# Shaping a nanobody against a LexA DNA-binding domain

Target, a LexA repressor DNA-binding domain-containing protein from Streptomyces: MNEVPTERQVQILRAIRSWIAEHGEGPSLRQIGDLVGLSSTASVAYQLARMEELGMISRSARRWHSVRLGG

Starting nanobody: QVQLVESGGGSVQAGGSLRLSCAASGNTSRVFQMGWFRQGPGKEREGVASILRLIDDTYYTDSVKGRFTISQDNAKNTIYLQMNSLKPEDTAMYFCAGARGISFGVPPPEDIDYWGRGTQVTVSS

The site combined a helical face of the target, including L13, R14, I16, R17 and I20, with the nearby P5 and the stretch around M56. Initially, binder I55, D57 and F104 met the helix, binder L54 and I102 lay against target L13 and M56, and binder R30 and F32 rested on target L54. Residues are numbered sequentially along each chain, without an antibody numbering scheme.

All structures and outcomes here came from computational prediction, and no binding was measured. Each step mutated the incumbent, the best design up to that point.

## The helical face and the CDR3 loop

Step 1. After I55W, the binder showed a large predicted loss in affinity relative to the incumbent, the starting design. In CDR2, I55 had nestled against target L13, R14 and R17, whereas the tryptophan variant could not be placed reliably. The indole was probably too bulky for that stretch of helix.

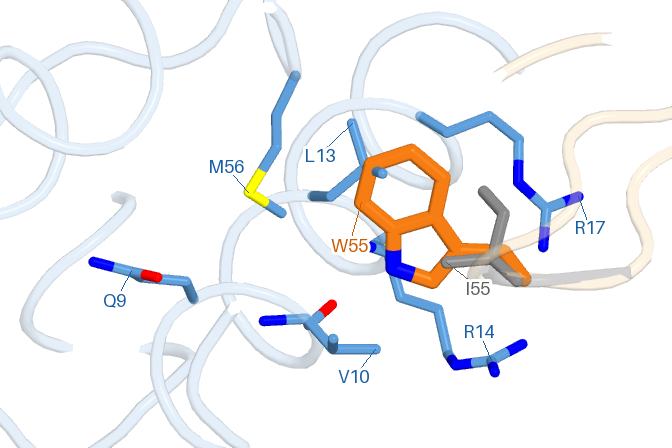
I55W laid onto the earlier pose near target L13, R14 and R17, with the old side chain gray, the new one orange and target residues blue. The close-ups each come from a single predicted structure, whose polar contacts are dashed; a bond that most other predictions lack is treated as absent in the text.

Step 2. Computed scoring placed R100N about level with the incumbent, which stayed. This CDR3 arginine had only grazed target G55, and asparagine brushed target L54, G55 and M56. Binder F32 lost its contact with target L54, and binder L54 with target M56, at no evident net cost.

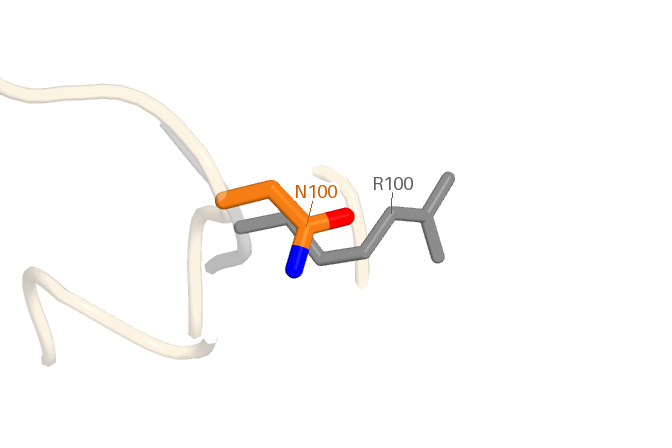
R100N, with no target residue close enough to be drawn.

Step 3. Of the incumbent and the G101P variant, the better predicted binder was the variant, which took its place. Glycine had just skimmed target G55, but proline settled against target I57 and S58. Its neighbor, binder I102, exchanged packing against target M56 for a backbone-to-backbone hydrogen bond with it. Proline restricts backbone rotation, so it may have held CDR3 in a shape suited to that pairing.

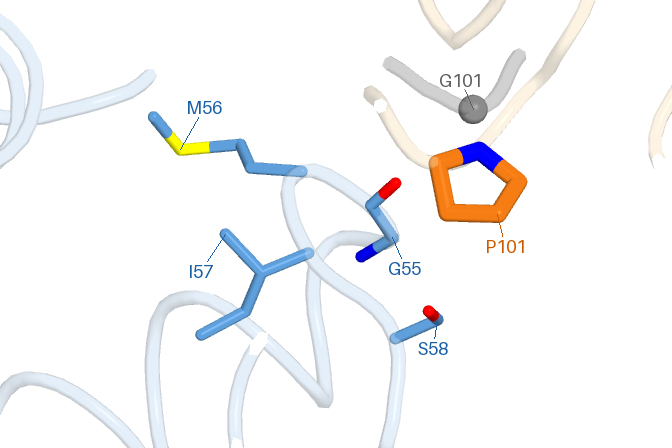
G101P beside target G55, M56, I57 and S58.

Step 4. Under G105T, predicted affinity held roughly steady, and the mutation was not kept. Neither residue made lasting contact with the target, suggesting that this CDR3 position had room for a small side chain but little use for one.

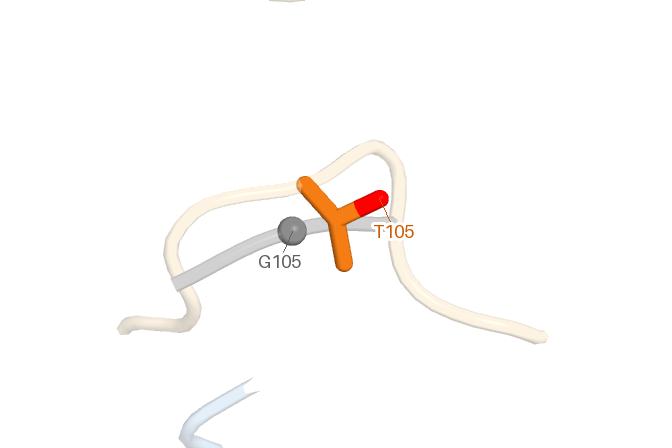
G105T, with no target residue within drawing range.

Step 5. Per the model, L52I and P108R together boosted affinity, and both were carried forward. In CDR2, I52 lightly touched target L13, which leucine had not steadily reached. Position 108 in CDR3 had no stable target contact before or after, and binder P101 lost its packing against target S58. These contacts did not explain the gain, and neither mutation could be credited alone.

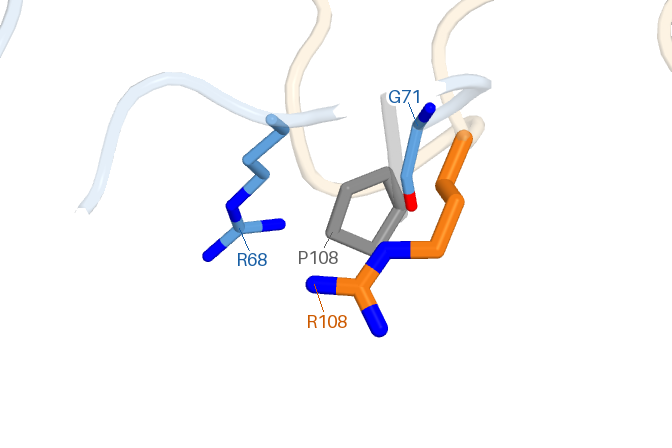
P108R near target R68 and G71.

Step 6. The affinity of the S103P, P107L variant was estimated to be far lower than the incumbent's. Neither CDR3 position had engaged the target, and afterward only P103 grazed it, at R63. Binder P101 regained target S58, while binder L54 lost target M56. Moving a proline within the loop may have distorted it, though the two effects could not be separated.

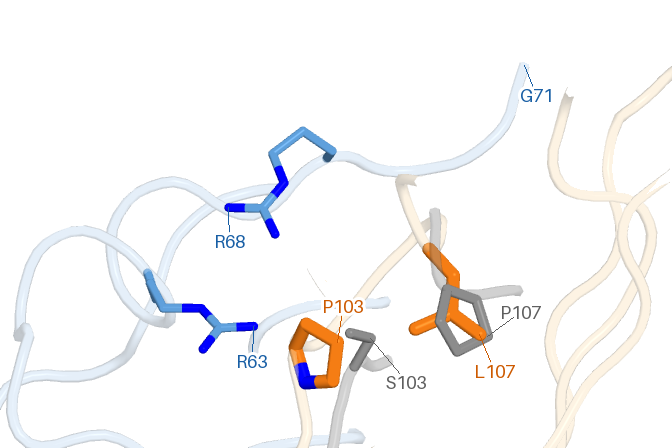
S103P and P107L near target R63, R68 and G71.

## The patch around target M56

Step 7. After F32L, predicted affinity fell far below the incumbent's. The CDR1 phenylalanine had covered target L54, G55 and M56, and with leucine no dependable complex emerged. Hydrophobicity alone seemed insufficient, perhaps because a flat ring can lie across the backbone that a glycine leaves exposed.

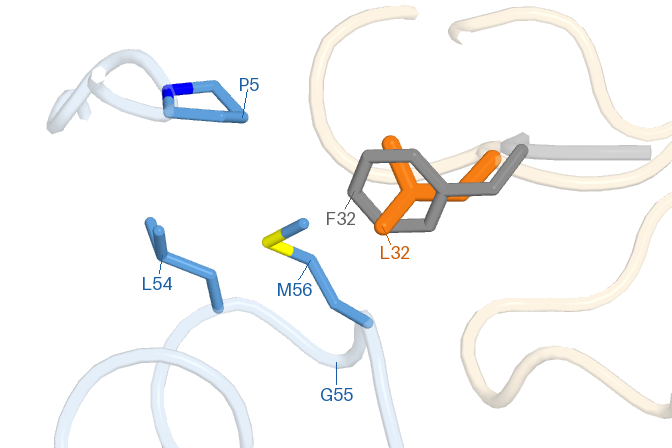
F32L beside target P5, L54, G55 and M56.

Step 8. Computed scoring put binder L54F below the incumbent. This CDR2 leucine had fitted among target P5, L13 and M56, but phenylalanine packed against target V4 and P5 instead. The binder shifted, and its I102 picked up target M56. The ring apparently could not occupy the leucine's recess.

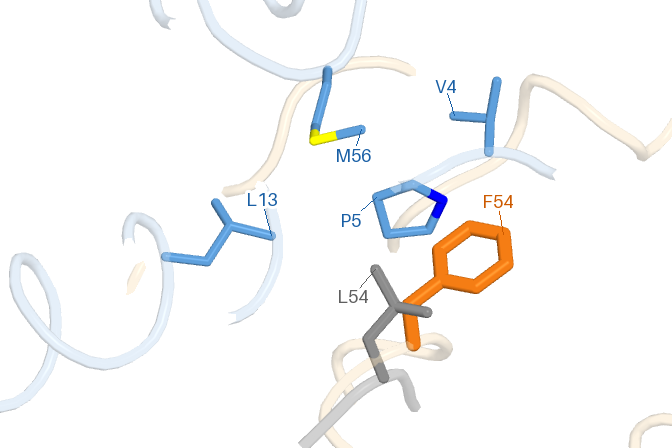
Binder L54F among target V4, P5, L13 and M56.

Step 9. Between the incumbent and the binder L54E variant, the model favored the incumbent by a wide margin. Glutamate kept target P5, which binder F32 now also touched, but lost target L13 and M56. A carboxylate is costly to bury among nonpolar groups, so this position seemed to need both leucine's size and its hydrophobicity.

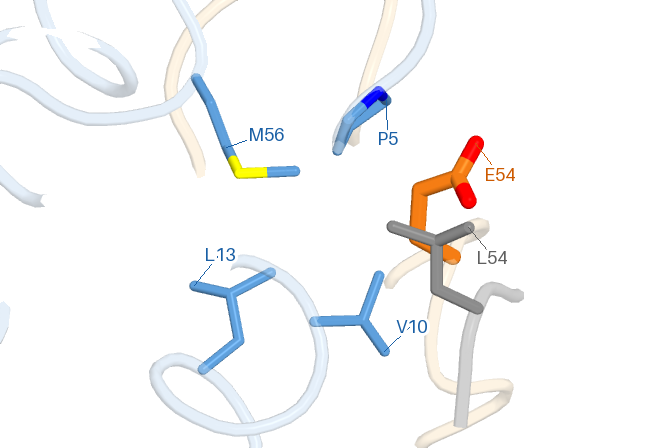
Binder L54E among target P5, V10, L13 and M56.

## The hydrophobic center of the interface

Step 10. Under P101H and I102F together, predicted affinity dropped steeply, and the binding geometry became uncertain. In the incumbent, P101 lightly touched target G55 through S58, while I102 packed against target L13 and hydrogen-bonded to the M56 backbone. Crowding by the larger rings or loss of proline's rigidity could have been responsible.

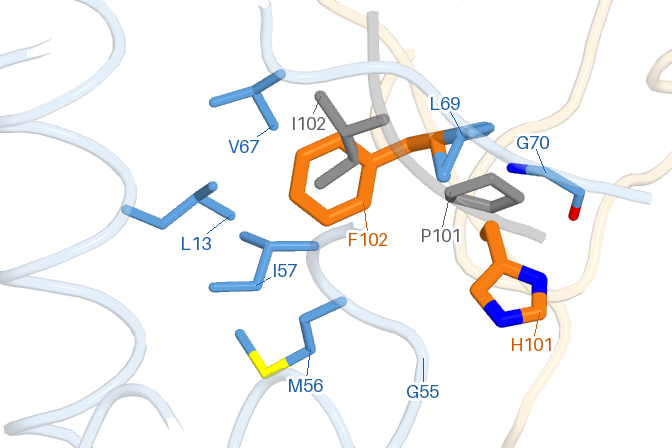
P101H and I102F near target L13, G55, M56, I57 and V67.

Step 11. Per the model, F32A greatly lowered affinity. A methyl group replaced the ring that had covered target L54, G55 and M56, and no convincing pose remained. Together with the leucine result, this suggested a need for a broad aromatic surface.

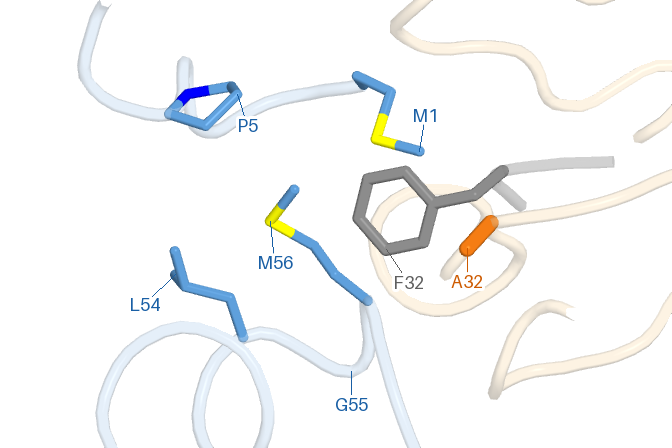
F32A beside target P5, L54, G55 and M56.

Step 12. The I55Q variant's affinity was estimated to be far below the incumbent's, with no reliable placement on the target. Although isoleucine's partners included target R14 and R17 alongside L13, a polar amide did not serve. Arginine has a hydrocarbon stem, and the results with glutamine and tryptophan both fitted a preference for compact nonpolar packing here.

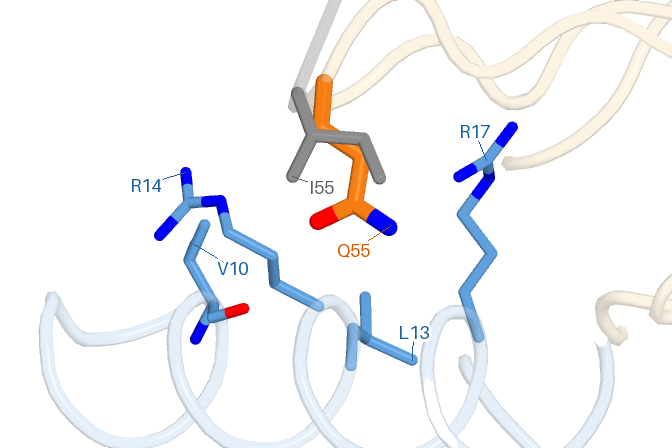
I55Q beside target V10, L13, R14 and R17.

Step 13. After F104H, the binder showed a predicted loss in affinity relative to the incumbent. The CDR3 phenylalanine had reached target L13, I16, R17, I20 and V67, of which histidine retained only I20. Binder P101 recovered target S58, but the smaller, more polar ring presumably filled this greasy hollow poorly.

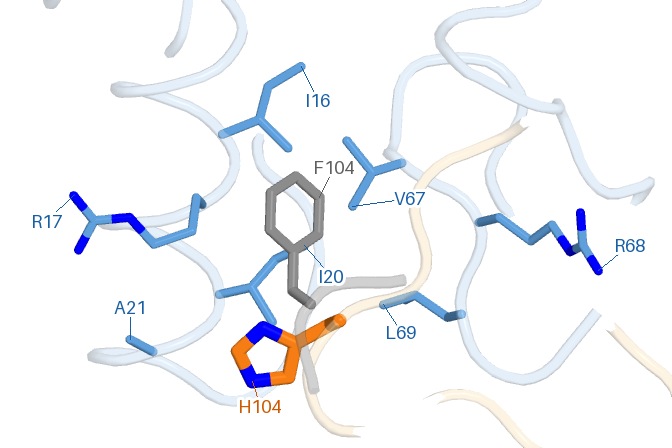
F104H among target I16, R17, I20 and V67.

Step 14. Computed scoring placed I102L with F104I far below the incumbent, and the model found no trustworthy arrangement. Both positions remained hydrophobic, so shape probably mattered, either where I102 had met target L13 or where F104 had spanned the helix and target V67. Neither mutation was tested alone.

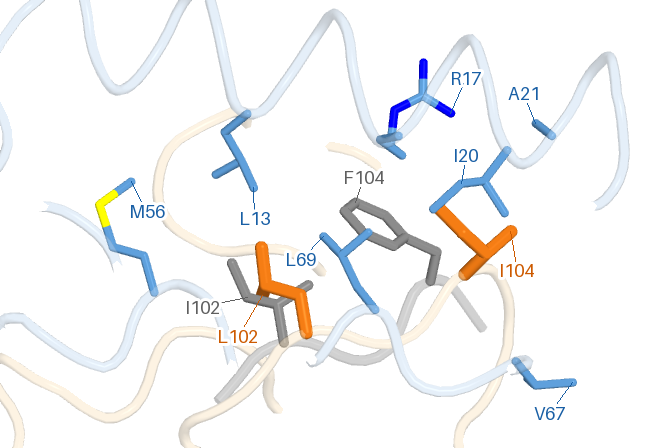
I102L and F104I near target L13, R17, I20, M56 and V67.

## The rim of the interface

Step 15. Of the incumbent and the D57A variant, the variant was predicted to bind better and became the new incumbent. The CDR2 aspartate had formed a salt bridge with target R17, whereas alanine simply packed against it. Binder F104 also lost its contact with target L13. The contacts offered no clear reason for the gain, though an exposed salt bridge may not repay the cost of stripping water from its charges.

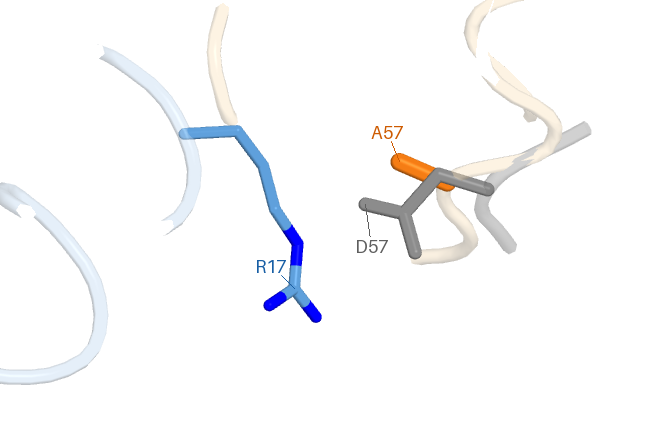
D57A beside target R17.

Step 16. Under P107Y, predicted affinity went down. Neither residue contacted the target steadily, so the cause may have been indirect. Both variants that replaced P107 fared worse, consistent with this proline supporting the shape of CDR3.

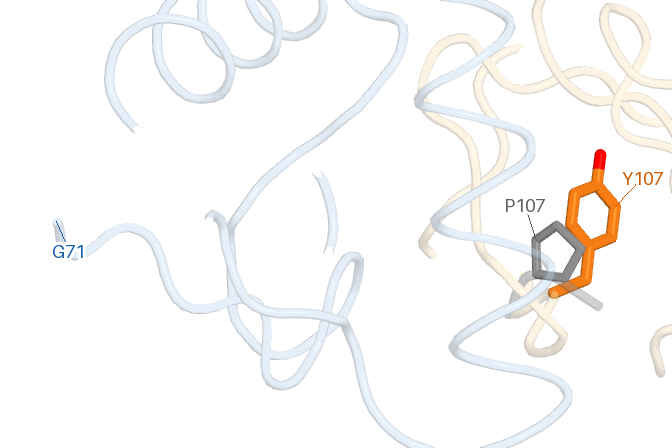
P107Y near target G71.

Step 17. Per the model, R30E left affinity about unchanged, and the incumbent stayed. The CDR1 arginine had hydrogen-bonded to the backbones of target M1 and L54 and packed against the latter, while glutamate made no lasting contact. Elsewhere, binder D111 met target R63, and binder R108 approached the like-charged target R62. The arginine's bonds appeared dispensable, or were offset by other changes.

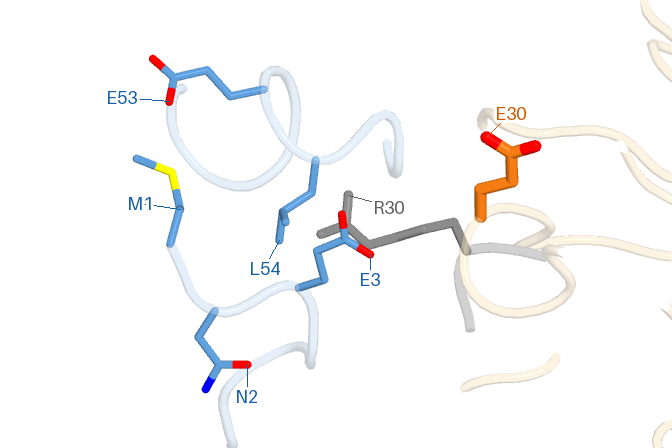
R30E near target M1, N2, E3, E53 and L54.

## What the target wants from a binder

The best design overall carried L52I, D57A, G101P and P108R. It was predicted to bind far better than the starting nanobody, with a confidently modelled interface.

Final sequence: QVQLVESGGGSVQAGGSLRLSCAASGNTSRVFQMGWFRQGPGKEREGVASIIRLIDATYYTDSVKGRFTISQDNAKNTIYLQMNSLKPEDTAMYFCAGARPISFGVPRPEDIDYWGRGTQVTVSS

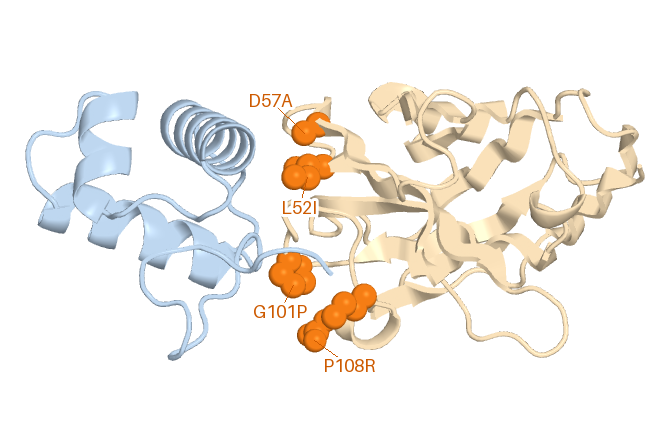
The whole final complex, with the target pale blue, the binder pale orange and side chains that differ from the start as orange spheres.

The predictions favored closely fitted nonpolar side chains at the center. Binder position 32 wanted phenylalanine over target G55 and M56, position 54 leucine among target P5, L13 and M56, and position 55 isoleucine against target L13, R14 and R17. Position 104 did best with phenylalanine against target I16, R17, I20 and V67. Proline at 101 accompanied a backbone hydrogen bond from binder I102 to target M56, although isoleucine itself was never replaced in isolation.

At the rim, the model preferred alanine to aspartate at binder position 57, favored I52 and R108 as a pair, and tolerated the changes tried at 30, 100 and 105. It disfavored bulky rings or polar groups at 54 and 55, smaller side chains at 32 and 104, and replacement of P107. Despite the target's arginines, fit and loop shape appeared to count for more than charge pairing.